The target is a DUF2846 domain-containing protein from Nocardia.

Target sequence: MVLAKCLPWRHGAGRVIKRSLIYSAADPALLAQDRATIVVHRTRSGWQMRYNAYGVVVDGHEVAKLRRGRTVEVSVLPGTHRVELTVNWSVASPSRRVTVSAGQRCYLVNTPKPYLRALATVHSREFLTLDLVPEPPSAAEDIPREGI

Starting minibinder: ERFLHVSRDEFERRLSRGLREVGRELGLEIEVDALSVVPLDDGLIRVEGEITVRSLREPGAPARRFRFSVPVDPEELLRELRAVGSDEGFRLLQ

Modelled complex:
């Protein structure tokens, strides 16, 4: 039984890490037909936490680390899920409730905050943004790439 | 670095004001207990400091102290300070 599974892969547009919140394994093709995807993208631009990864937490379970310019895809059962980001195991973003149907993709994006707002909220769930968006950011706005 | 052309006192005063103003927008009273600026090799500056934060919405809550050390793009910081209305002393012209 697999509660969460990291499936790292790469393609020409960037690096995406795939995860699953499923307790049992059957034919992956059949399971994919009954699942939804939560997509969490961290933009590459900006200053905030440039050299650190955020924890991606779905329904109380950390499923991945999210570095600048990277994307995590989480395979979940249809229904309502809670998504949040952590810094050093403390929740540092708003909690977002998202409701997804089978075969649907839901997109969440973290973007950097202005310096002053981030510094004023460094201790709270307002430190990092986490926003539901209707579709993934365009490749022209944010192209994930390997950073040094 | 271009940021080295501004008075430290002017920089600290403007940044402290900006933090207090943004804090008030967020329902917080912020005191800036320490600030320092250190140049970095990649054209950034490191802004280090310590703030004491009190909730204006929960008067009985204890004040909390936080430290920060962040790399900052000086041009981007000036744009933010200008947006808060405190930018005249920080214009960086080489």
């Amino acid at each position: 039984m697999v509660l969460a599974k990291c499936l790292p892969w790469r393609h020409g547009a960037g690096r995406v890490i795939k995860r699953s919140l499923i307790y049992s394994a059957a034919d992956p093709a059949l399971l994919a037909q009954d699942r939804a995807t939560i997509v969490v993208h961290r933009t590459r631009s900006g200053w905030q936490m440039r050299y650190n990864a955020y924890g991606v937490v779905v329904d109380g379970h950390e499923v991945a680390k999210l570095r600048r310019g990277r994307t995590v895809e989480v395979s979940v059962l249809p229904g309502t899920h809670r998504v949040e980001l952590t810094v050093n195991w403390s929740v540092a973003s708003p909690s977002r409730r998202v409701t997804v149907s089978a075969g649907q993709r839901c997109y969440l994006v973290n973007t950097p905050k202005p310096y002053l707002r981030a510094l004023a909220t460094v201790h709270s769930r307002e430190f990092l943004t986490l926003d539901l968006v209707p579709e993934p950011p365009s490749a022209a706005e944010d192209i994930p790439r390997e950073g040094i | 670095e271009r940021f080295l052309h501004v008075s430290r006192d002017e920089f600290e005063r403007r940044l402290s004001r900006g933090l207090r103003e943004v804090g008030r927008e967020l329902g917080l009273e912020i005191e800036v207990d320490a600030l320092s600026v250190v140049p970095l090799d990649d054209g950034l500056i490191r802004v280090e400091g310590e703030i004491t934060v009190r909730s204006l919405r929960e008067p009985g809550a204890p004040a909390r102290r936080f430290r920060f050390s962040v790399p900052v793009d000086p041009e981007e910081l000036l744009r933010e300070l200008r947006a808060v209305g405190s930018d005249e002393g920080f214009r960086l012209l080489q």

All structures and outcomes here are a model's predictions, and none has been verified by measurement.

## Trial 1

Q: What do G49A+F66K do in the binder's second and third strands?

A: The model makes binding more likely, and both changes carry forward. K66 keeps phenylalanine's contacts with target V122 and H123, and its polar tip adds a hydrogen bond to V122's backbone. Binder R67 gains a backbone hydrogen bond to H123, and binder F68 reaches V122. A49 makes no lasting contact, though it may stabilize its strand.

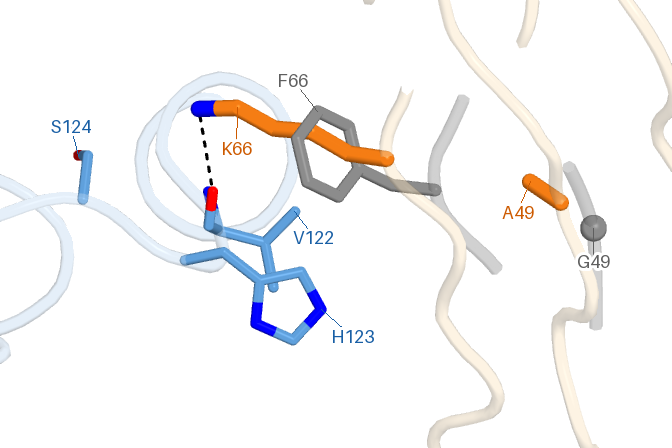
F66K+G49A near target V122, H123 and S124, with old side chains gray, new ones orange and target residues blue. Dashes in these pictures mark polar contacts in a single prediction; the text counts only contacts that most of the models share.

## Trial 2

Q: What about two tyrosines, F68Y+E80Y?

A: Binding is predicted to be far less likely, with no reliable placement of the binder. In the running best, F68 lies against target L119 and V122, a greasy spot that may resist a hydroxyl. E80, in the binder's second helix, hydrogen-bonds to the backbone of target Y115 and L116, which tyrosine probably cannot mimic.

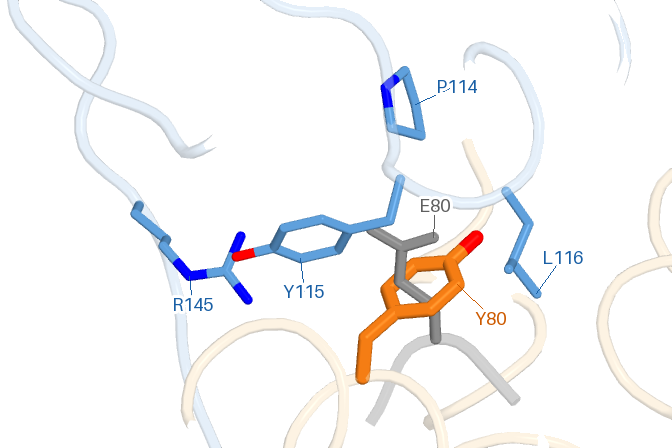
E80Y beside target P114, Y115 and L116.

## Trial 3

Q: How does L19F+L28H fare, in the first helix and first strand?

A: This variant is less likely to bind, by the model. F19 touches target L116 and L119 just as leucine does, while H28 loses leucine's faint contact with target A120 and T121. Binder V70 reaches L119, but binder R67 loses its hydrogen bond, perhaps through a shift in fit.

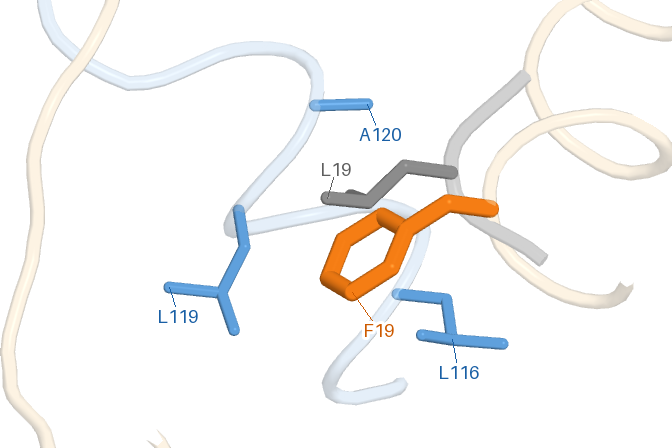
L19F beside target L116, L119 and A120.

## Trial 4

Q: Is there room for L15F+E80W, one in each helix?

A: The modelled chance of binding falls sharply, and no dependable complex emerges. Binder L15 only grazes target L116, whereas E80 is closely engaged. Tryptophan has no carboxylate to accept backbone hydrogen bonds, making it the likelier cause.

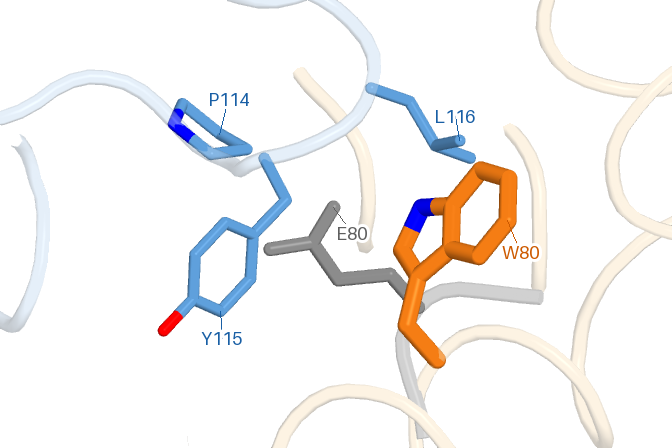
E80W, overlaid on the earlier design's pose, near target P114, Y115 and L116.

## Trial 5

Q: What follows from L19N+R67E?

A: The model finds binding much less likely and cannot settle on a pose. Asparagine puts a polar amide where leucine meets target L116 and L119, plausibly weakening hydrophobic packing. R67E reverses a charge on the third strand, which could also matter.

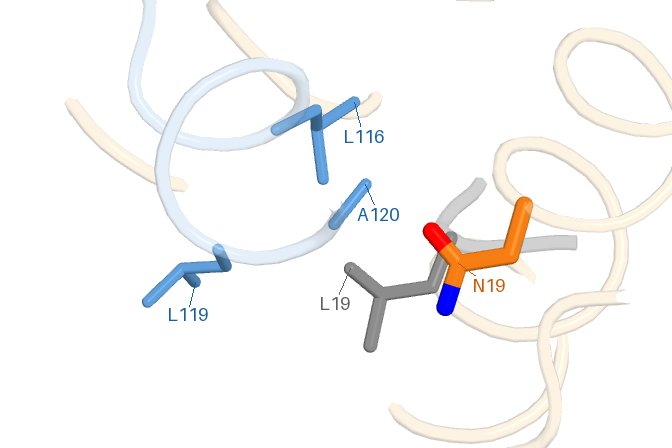
L19N, overlaid on the earlier design's pose, near target L116, L119 and A120.

## Trial 6

Q: Suppose one helix gains a side chain and the other's is trimmed, with G18Q+E76A?

A: Predicted binding becomes less likely. Q18 rests on target L116, which glycine hardly reaches, but binder L19 loses that contact, so glutamine may simply displace its neighbor. A76 still touches target Y115, with less surface to offer than glutamate.

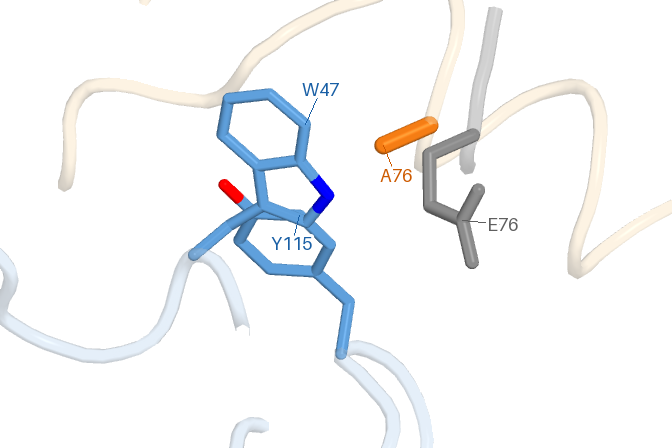
E76A near target W47 and Y115.

## Trial 7

Q: How does the second helix take the aromatic pair E76W+E80F?

A: The design is far less likely to bind, by the model, and its position is uncertain. Both original glutamates lie against target Y115. Two large rings may crowd it, and phenylalanine's side chain cannot make E80's hydrogen bonds.

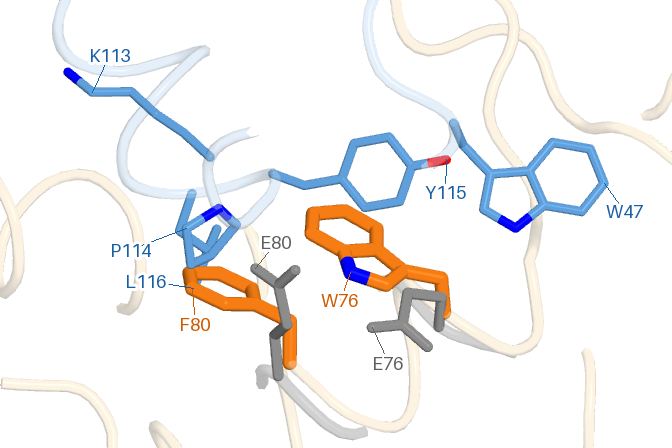
E76W+E80F, overlaid on the earlier design's pose, near target P114, Y115 and L116.

## Trial 8

Q: And a small polar residue at position 80, in L44Y+E80S?

A: Binding is much less likely in the model. S80 keeps the hydrogen bond to target L116's backbone but loses the one to Y115, along with contact with P114. Binder K66 also stops packing against V122. On the second strand, Y44 newly touches target W47 and hydrogen-bonds to target R50. The common thread with trials 2, 4 and 7 suggests that glutamate's reach and charge matter at 80.

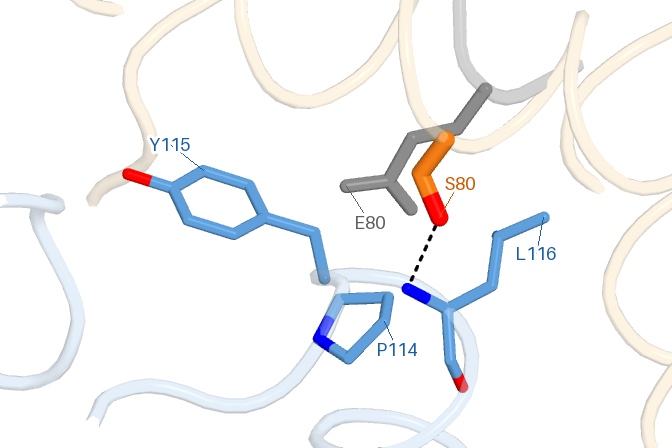
E80S beside target P114, Y115 and L116.

## Trial 9

Q: What happens with V72L+E76R, in the third strand and second helix?

A: By the model, this pair is more likely to bind, and it joins the running best. One carbon longer than valine, L72 keeps target Y115 and also reaches target W47. R76 lies against Y115 as glutamate does, and arginine's flat, charged tip can suit an aromatic ring. Either change could supply the gain.

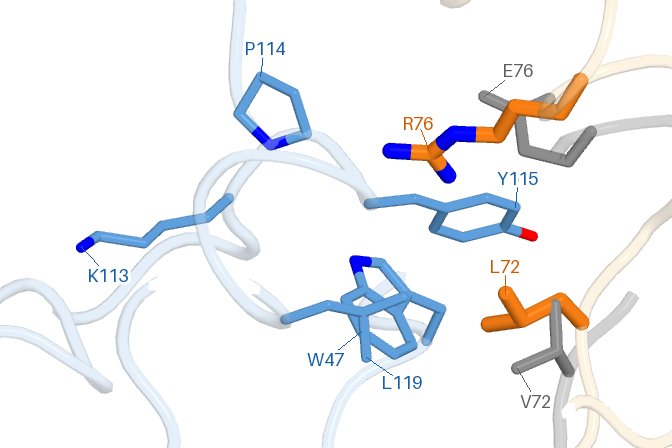
V72L+E76R near target W47, Y115 and L119.

## Trial 10

Q: How does the third strand respond to K66L+F68M?

A: The predicted likelihood of binding drops. L66 keeps target H123 but cannot make lysine's hydrogen bond, and M68 keeps target L119, yet both lose V122. Binder R64 gains a hydrogen bond to H123's backbone, while R67 loses its own and binder L77 leaves target L116. Losing hold of the V122 loop is a plausible cause.

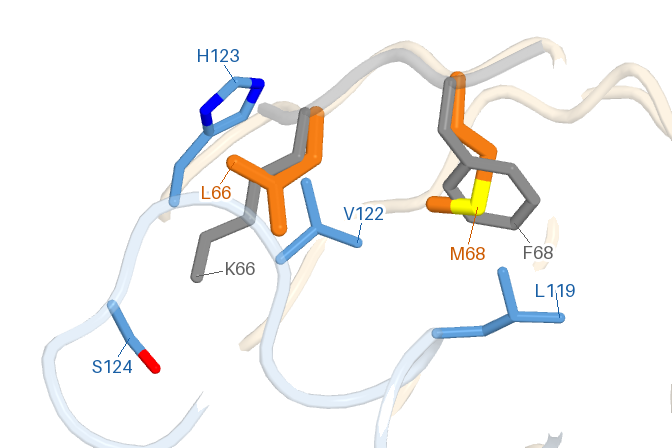
K66L+F68M near target L119, V122 and H123.

## Trial 11

Q: What comes of enlarging two residues with G18A+V70F?

A: The model rates this design more likely to bind, so both changes stay. On the third strand, valine touches only target W47, whereas F70 meets W47, L119, V122 and F127, apparently filling a hydrophobic hollow. A18 settles against target L116 and may also steady its helix, so the credit could be shared.

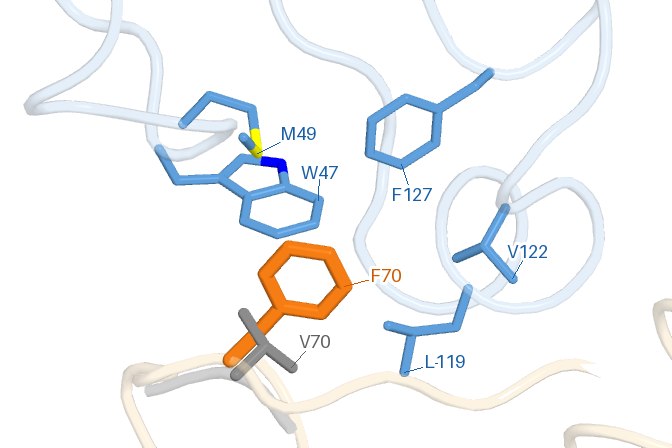
V70F among target W47, L119, V122 and F127.

## Trial 12

Q: What if two acids come in, with L26E+F70D?

A: Binding becomes far less likely, by the model. D70 only brushes target W47 and gives up the ring's other contacts, as might be expected of a short, charged group in oily surroundings. In the first helix, E26 turns leucine's marginal contact with target R117 into a salt bridge, which evidently does not compensate.

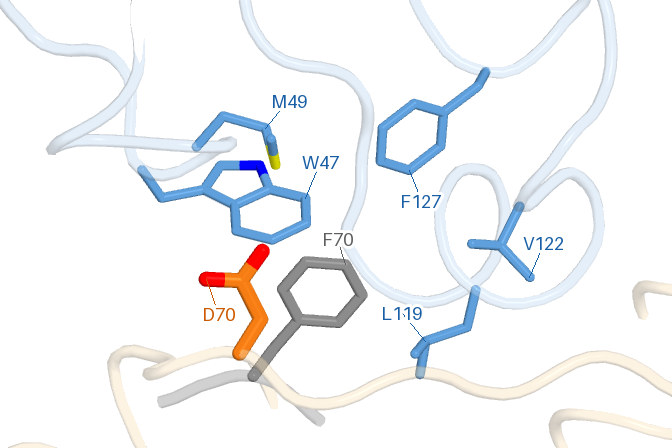
F70D near target W47, L119, V122 and F127.

## Trial 13

Q: Where does E25V+L72Y leave the design?

A: It is predicted to be much less likely to bind. Valine cannot keep E25's salt bridge to target R117, and binder V22 loses R117 too. Y72 adds target L119 to W47 and Y115, binder F70 reaches target M49, and binder Q94 gains a backbone hydrogen bond to R117. The lost charge pair may outweigh these, or tyrosine may fit awkwardly.

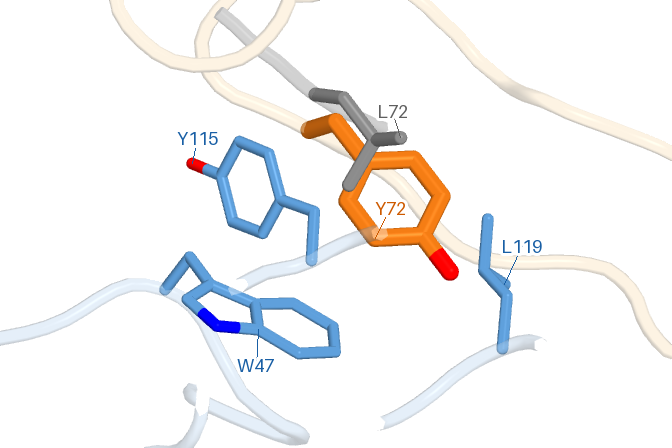
L72Y beside target W47, Y115 and L119.

## Trial 14

Q: With A18 and F70 in place, what does restoring two starting residues, L72V+R76E, do?

A: The model puts the chance of binding far lower. V72 loses target W47, while both positions still touch target Y115. This supports trial 9 without separating its changes, and one lost contact hardly explains so large a drop.

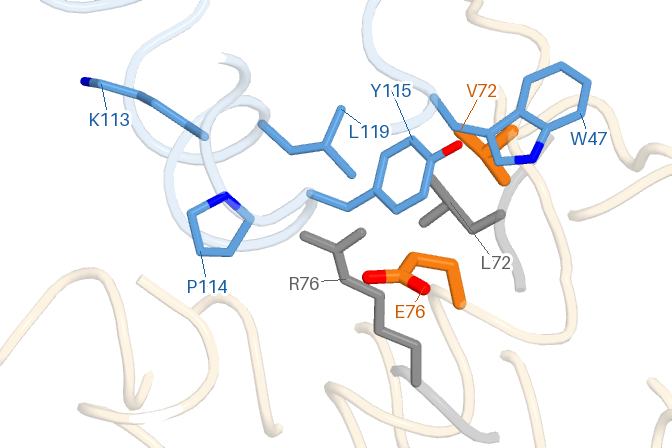
L72V+R76E near target W47, Y115 and L119.

## Trial 15

Q: What about the larger side chains of L19R+F70W?

A: These make binding far less likely in the model, which finds no trustworthy arrangement. Arginine brings charge to where leucine meets target L119, and tryptophan may overfill the hollow that phenylalanine occupies. Either could be responsible.

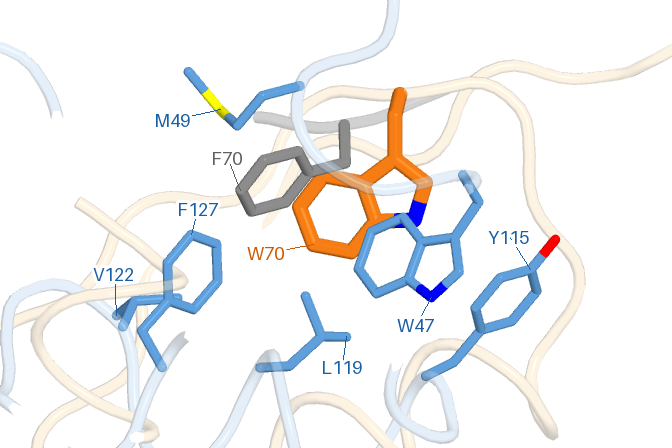
F70W, overlaid on the earlier design's pose, among target W47, L119, V122 and F127.

## What the target wants

The best design comes from trial 11 and carries G18A+G49A+F66K+V70F+V72L+E76R. By the model, it is far more likely to bind than the starting design, and its interface is predicted with confidence.

Final sequence: ERFLHVSRDEFERRLSRALREVGRELGLEIEVDALSVVPLDDGLIRVEAEITVRSLREPGAPARRKRFSFPLDPERLLRELRAVGSDEGFRLLQ

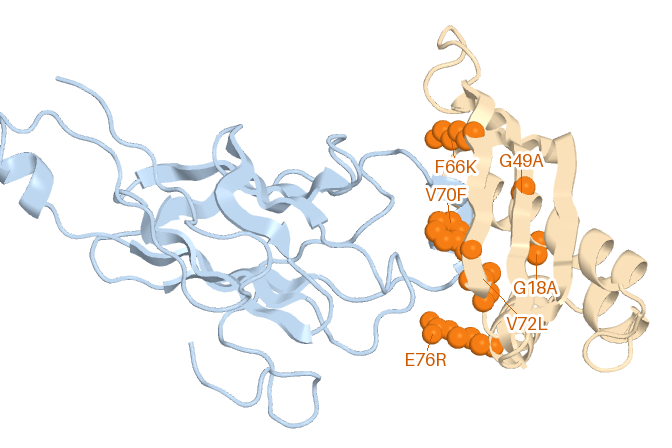
The final complex, with the target pale blue, the binder pale orange and side chains that differ from the start as orange spheres.

Since changes come in pairs, each position's preference is an inference. The predictions favor a hydrophobic center: binder F70 among target W47, L119, V122 and F127, flanked by binder F68 and L72. Along the target's helix, they favor nonpolar binder A18, L19, V22, L77 and L81 against L116 and L119.

Around that center they favor well-placed polar groups: binder E80 at the backbone of target Y115 and L116, E25 paired with target R117, R76 against Y115, and K66 and R67 holding the target loop at V122 and H123.

The predictions disfavor replacing binder E80 with an aromatic residue or serine, putting polar or charged groups at 19 or 70, and giving up the polar contacts at 25 or 66. Extra bulk has limits too: variants with F19, W70 or Y72 are all modelled as less likely to bind.